User: This nanobody is designed against a DUF6848 domain-containing protein from Desulfovibrionaceae, possibly just one domain of it. How does it sit?

Target: MADDTPTKATEYVELKHEFFDRFKDADVTFKFHFKRPSTPQVARVQKSVLKNAGQAFRNLIMETVKPEDKDALKTALDEYSGLASTFGGALMASCGFGDLGN

Starting nanobody: QVQLQESGGGLVQPGGSLRLSCAASGSIFGIFAMGWYRQDPGKGRELVALINSLGYTDYAGSVKGRFTISRDNAKNTVYLEMSSLKPEDTAVYYCNALVLLRDLSVRHFWGQGTQVTVSS

Predicted starting complex, target first:
Amino acid sequence: MADDTPTKATEYVELKHEFFDRFKDADVTFKFHFKRPSTPQVARVQKSVLKNAGQAFRNLIMETVKPEDKDALKTALDEYSGLASTFGGALMASCGFGDLGN
Amino acid sequence: QVQLQESGGGLVQPGGSLRLSCAASGSIFGIFAMGWYRQDPGKGRELVALINSLGYTDYAGSVKGRFTISRDNAKNTVYLEMSSLKPEDTAVYYCNALVLLRDLSVRHFWGQGTQVTVSS
Repeated sequence: MADDTPTKATEYVELKHEFFDRFKDADVTFKFHFKRPSTPQVARVQKSVLKNAGQAFRNLIMETVKPEDKDALKTALDEYSGLASTFGGALMASCGFGDLGN
Repeated sequence: QVQLQESGGGLVQPGGSLRLSCAASGSIFGIFAMGWYRQDPGKGRELVALINSLGYTDYAGSVKGRFTISRDNAKNTVYLEMSSLKPEDTAVYYCNALVLLRDLSVRHFWGQGTQVTVSS
């Protein structure tokens, strides 16, 4: 079989987060689609976490989110700033990020 | 989940030196930053020094030029070399790490603290 090439990689992947908002007394669910961060984007996060980790993750996810999701993500982050580390952490895990000694 | 093991505190005279160590272990996928905060009695914790996975550093202004943070990748450990110590450096020093856990959550972890006392 001449077709041993890996199947086409998904340009965007869906990340989902669910939690209970005690102030609304309701479950909330967020789904957004992100592309793989580039090497410079990963490095910028690693440098920026020293000054402001939340902003570093926010910048990463706003730069990698599917354009159709961007306004919804911005609105969600204005209400729930913790989503930045939730989605940002998951993206960093996808990029070979490891322990300090690795 | 994650343990931060600190060592190296103690009593030293003004102008002296100490070296603090902090080793991280546990359910770690990655570490974004590690370093030290310090706390005087009755006050909040203040930043001393942080280092990230690429070796970039951040220092409090009061310790620049006197303290150096570094890492030993083979031991998964960070060090704080403290020189030209002053009585105002007396505090409990706490190791802190911002960790990506294997369950993909991002959390801060703290060590138990080590006392540094600078006195005649």

Advisor: Every structure and effect here is a model's prediction, with no binding measurements behind it. Numbering runs sequentially along each chain, without an antibody scheme.

The binder's CDR1 residues F29 and F32 and CDR3 residues L100 and V106 cover a largely hydrophobic target patch that includes V49, F57, M92, A93 and F97. CDR2 lies along a target helix, hydrogen bonding to Q46, packing against K47 and L50, and forming a salt bridge from its D58 to the target's K51.

User: Each round makes one replacement in the parent, the best binder so far. What does N52K do in CDR2?

Advisor: It is expected to reduce affinity. N52 hydrogen bonds to the backbone of the target's Q46 and rests against L50, whereas the lysine variant has no reliable pose. A long, positive side chain may fit poorly beside a helix carrying K47 and K51.

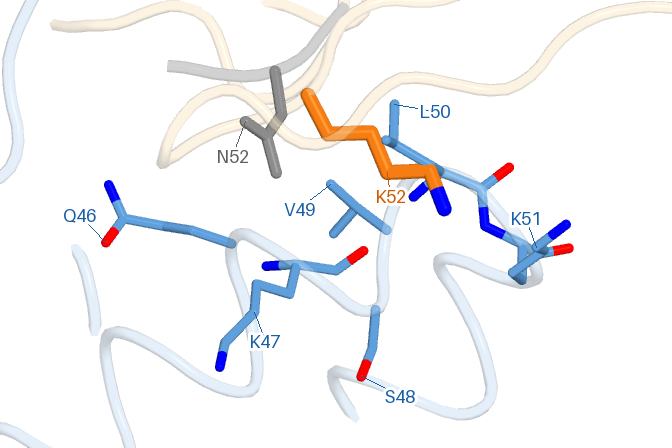
N52K overlaid on the parent's pose near target Q46, K47, L50 and K51, with the old side chain gray, the new one orange and target residues blue. In every panel, a dashed line is a polar contact in that particular model; the text follows the consensus of the predictions, so the two can differ.

User: What about F32W in CDR1?

Advisor: Affinity is expected to fall. F32 nestles among the target's V49, F57, M92 and F97, but with tryptophan the model cannot place the binder confidently. The larger ring may not fit.

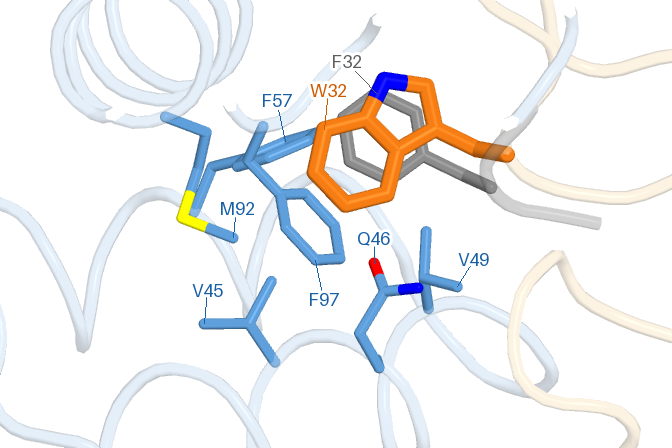
F32W with target V49, F57, M92 and F97.

User: And F32A?

Advisor: This is also expected to reduce affinity, and no dependable pose emerges. A methyl group probably leaves empty the hydrophobic space the ring fills.

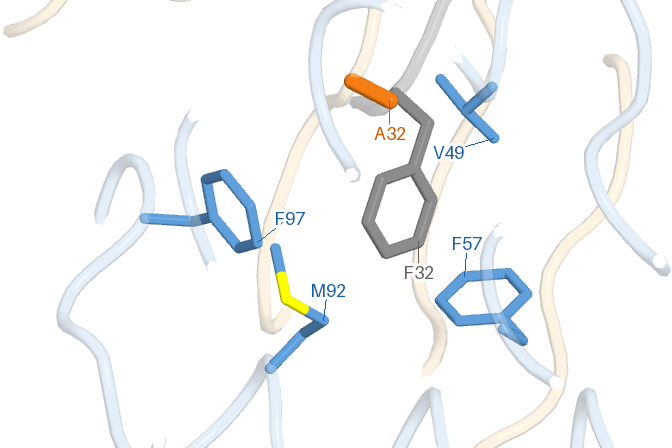
F32A beside target V49, F57, M92 and F97.

User: How does F32M fare?

Advisor: Lower affinity is expected, again with an uncertain pose. Methionine is hydrophobic and similar in size to phenylalanine, so the flat, rigid ring itself seems to matter. The parent keeps F32.

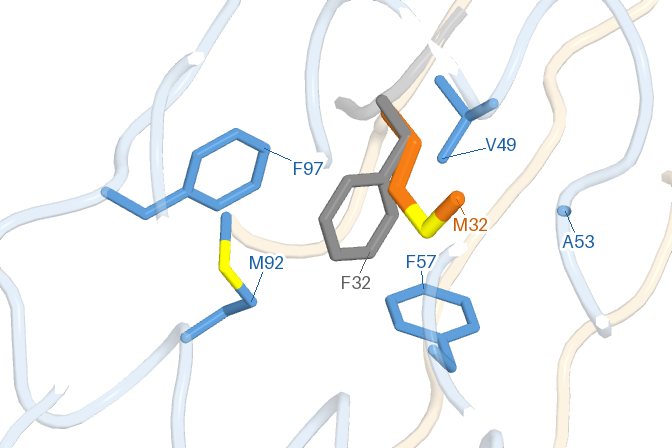
F32M overlaid on the parent's pose among target V49, F57, M92 and F97.

User: What happens with Y56F in CDR2?

Advisor: Affinity is expected to stay about the same. Either ring lies against the target's K47, suggesting the hydroxyl is dispensable. A hydrogen bond appears between binder N76 and target D99 without evident benefit, and Y56 stays.

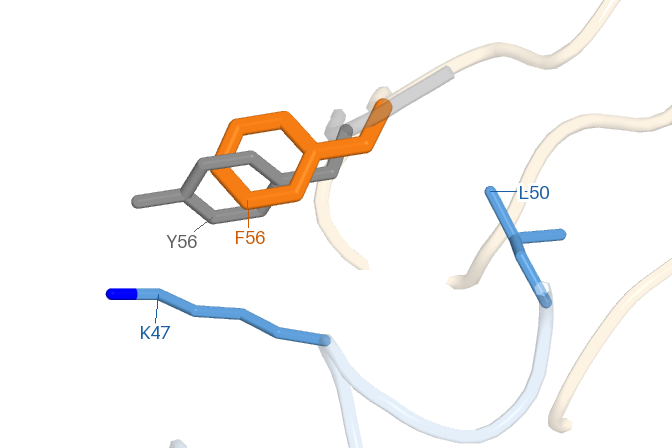
Y56F near target K47 and L50.

User: And A33T in CDR1?

Advisor: It is expected to enhance affinity greatly. Alanine only grazes the target's V49 and L50, while threonine packs against both, probably filling a gap beside these hydrophobic side chains. This variant becomes the parent.

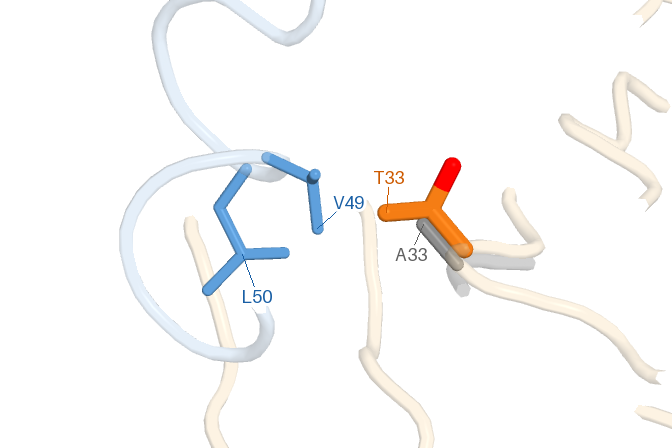
A33T with target V49 and L50.

User: What does N52S do?

Advisor: The replacement is expected to enhance affinity, and it is carried forward. Serine trades asparagine's contacts with the target's L50 and Q46 backbone for packing and a hydrogen bond to Q46 itself. The backbones of binder S53 and L54 now also bond to Q46, and Y56 packs against it, although F32 loses touch with target V49. A smaller residue plausibly lets CDR2 close around the glutamine.

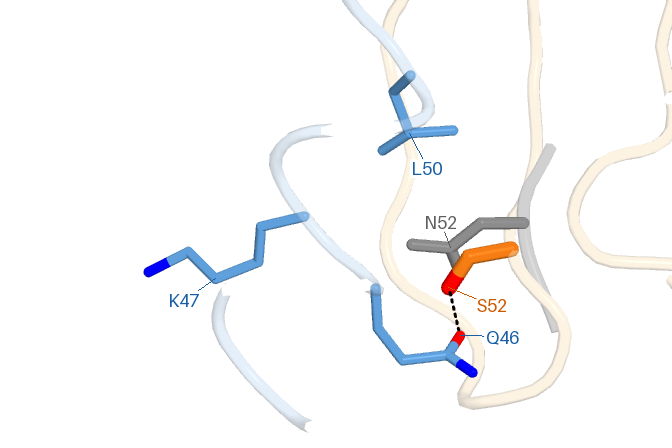
N52S beside target Q46, K47 and L50.

User: How about T33F?

Advisor: Little change in affinity is expected. Phenylalanine meets the same target residues, V49 and L50, so reaching them seems to matter more than extra bulk or a hydroxyl. T33 remains.

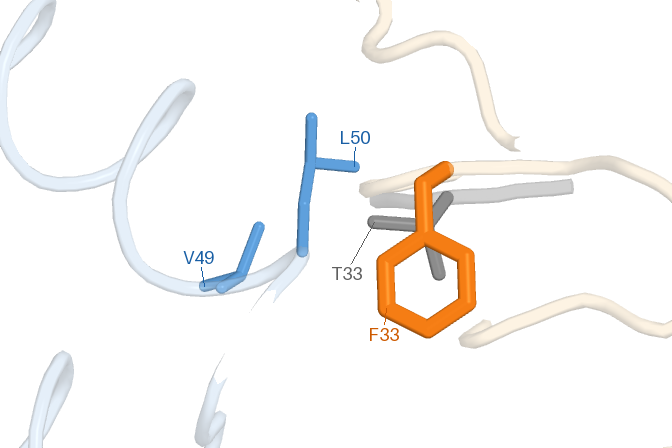
T33F against target V49 and L50.

User: And L54F in CDR2?

Advisor: Expected affinity is essentially level with the parent's. The ring adds the target's V42 while preserving the packing and backbone hydrogen bond with Q46, and binder S52 gains a bond to the Q46 backbone. These extra contacts bring no clear advantage, so L54 is retained.

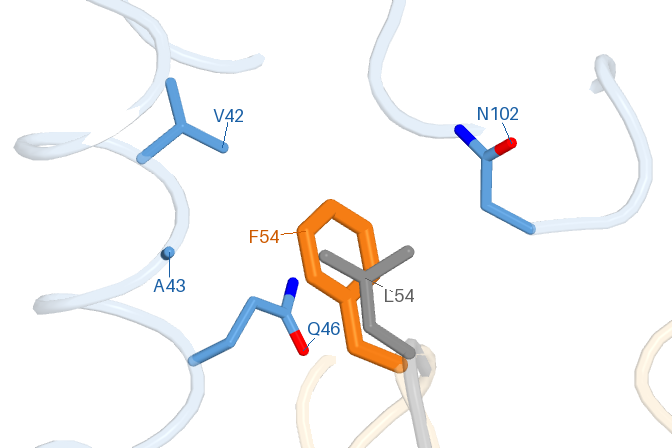
L54F near target V42, A43 and Q46.

User: What comes of S105G in CDR3?

Advisor: It is expected to reduce affinity. Serine has no consistent target contact, and glycine merely brushes the target's S85, T86, G89 and A90, but the pose shifts. Binder F32 leaves target F97 for V45, Q46 and V49, while binder F29 loses A93 and T33 loses V49. Glycine's flexibility may unsettle the loop, so serine stays.

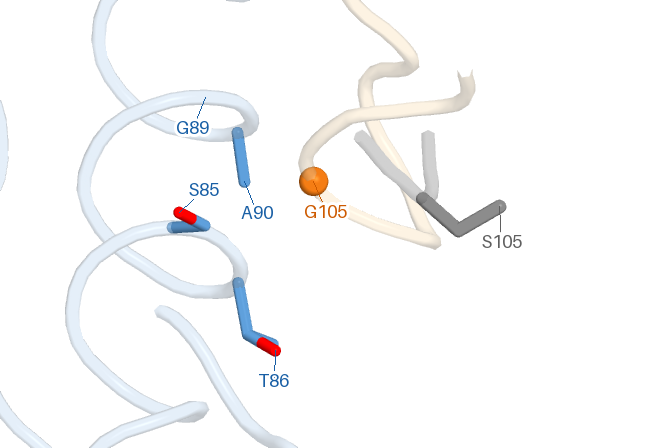
S105G with target S85, T86, G89 and A90.

User: What about I31L in CDR1?

Advisor: No appreciable effect on affinity is expected. Both isomers only skim the target's F97, and a new contact between binder F29 and target D99 makes no evident difference. The parent is unchanged.

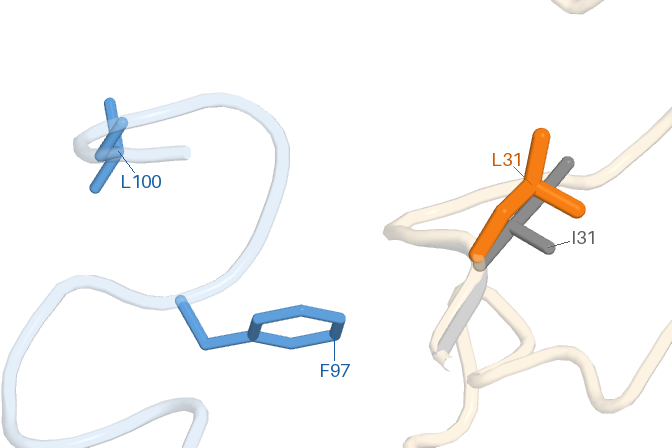
I31L near target F97.

User: And D58Y in CDR2?

Advisor: A drop in affinity is expected. Aspartate packs against the target's L50 and K51 and pairs with the lysine's charge. Tyrosine only just reaches L50, and binder T33 loses its own L50 contact. The missing salt bridge and looser packing probably both contribute, and D58 is kept.

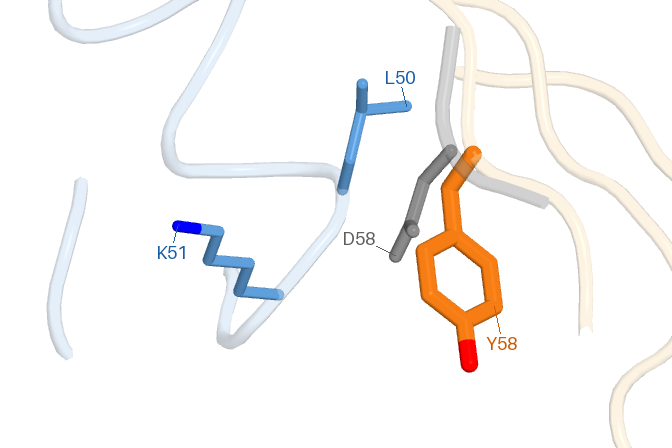
D58Y beside target L50 and K51.

User: What does F29Y do in CDR1?

Advisor: It is expected to leave affinity about where it is. In this parent, F29 lies against the target's A93, F97 and G98. Tyrosine gives up F97 but gains a backbone-to-backbone hydrogen bond with D99, apparently an even trade. F29 stays.

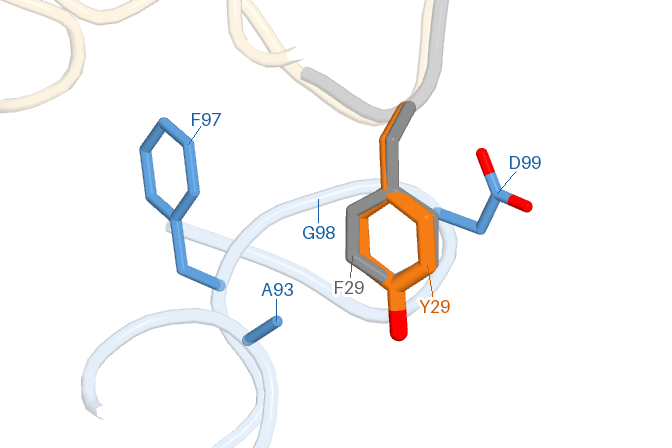
F29Y with target A93, F97, G98 and D99.

User: How does L98F fare in CDR3?

Advisor: It is expected to reduce affinity sharply. Leucine lightly touches the target's A53 and F57, and phenylalanine packs against both, yet binder L54 loses its backbone hydrogen bond to Q46. The ring may wedge the binder out of position, though the contacts alone hardly explain so large an effect. L98 remains.

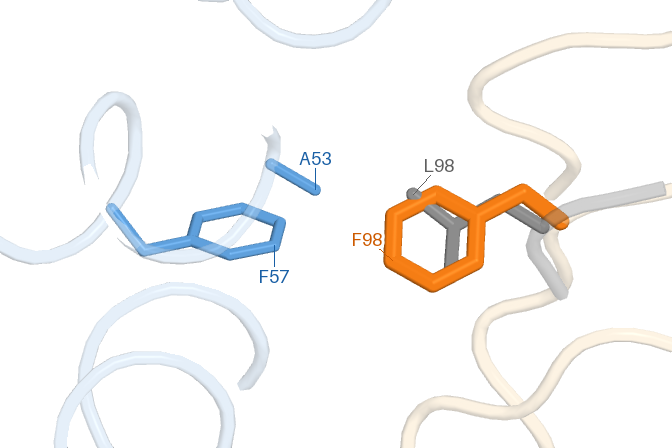
L98F beside target A53 and F57.

User: And F32P?

Advisor: A large loss of affinity is expected. The parent's F32 sits against the target's F57, M92 and F97, while the proline variant has no trustworthy pose. Proline removes the aromatic ring and may also distort CDR1, so it is not adopted.

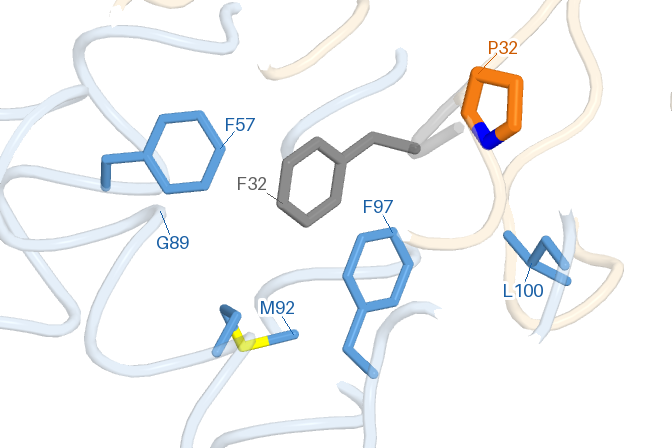
F32P overlaid on the parent's pose near target F57, M92 and F97.

User: What about H108Y in CDR3?

Advisor: This is expected to enhance affinity, and the variant becomes the parent. Histidine makes no lasting target contact, and tyrosine just brushes the target's A53. So light a touch does not readily explain the gain.

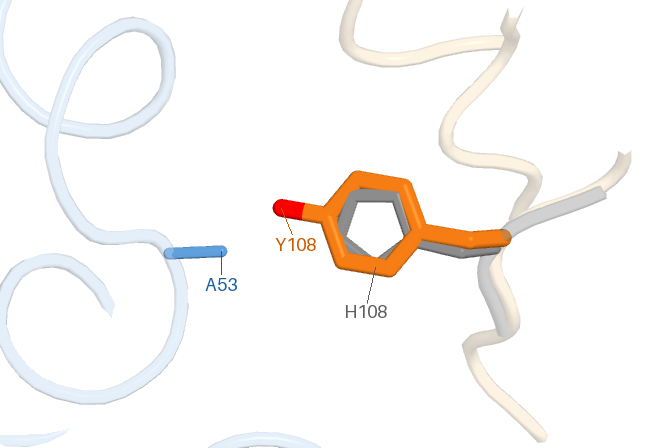
H108Y near target A53.

User: Which design comes out best overall?

Advisor: The one carrying A33T/N52S/H108Y. Its interface is confidently modelled, and its expected affinity is far higher than that of the start.

Final nanobody: QVQLQESGGGLVQPGGSLRLSCAASGSIFGIFTMGWYRQDPGKGRELVALISSLGYTDYAGSVKGRFTISRDNAKNTVYLEMSSLKPEDTAVYYCNALVLLRDLSVRYFWGQGTQVTVSS

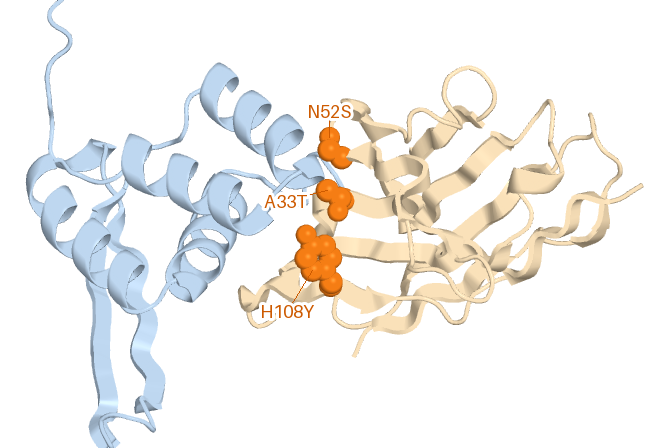
The whole final complex, with the target pale blue, the binder pale orange and the side chains that differ from the start as orange spheres.

User: So what does this target want from a binder?

Advisor: The predictions favor phenylalanine at binder position 32, set against the target's F57, M92 and F97 and flanked by the binder's F29, L100 and V106. Position 33 needs enough side chain to reach target V49 and L50, which threonine and phenylalanine supply about equally well.

In CDR2, they favor a small, polar serine at 52, with S53 and L54 adding hydrogen bonds to target Q46, and aspartate at 58 opposite target K51. Tyrosine is preferred to histidine at 108, for unclear reasons. Binder positions 29, 31, 54 and 56 tolerate the similar side chains tried, without gain.

The predictions argue against tryptophan, alanine, methionine or proline at 32, lysine at 52, tyrosine at 58, phenylalanine at 98 and glycine at 105. Added packing is no sure benefit, especially when it comes at the cost of existing contacts with the target's Q46 or its hydrophobic patch.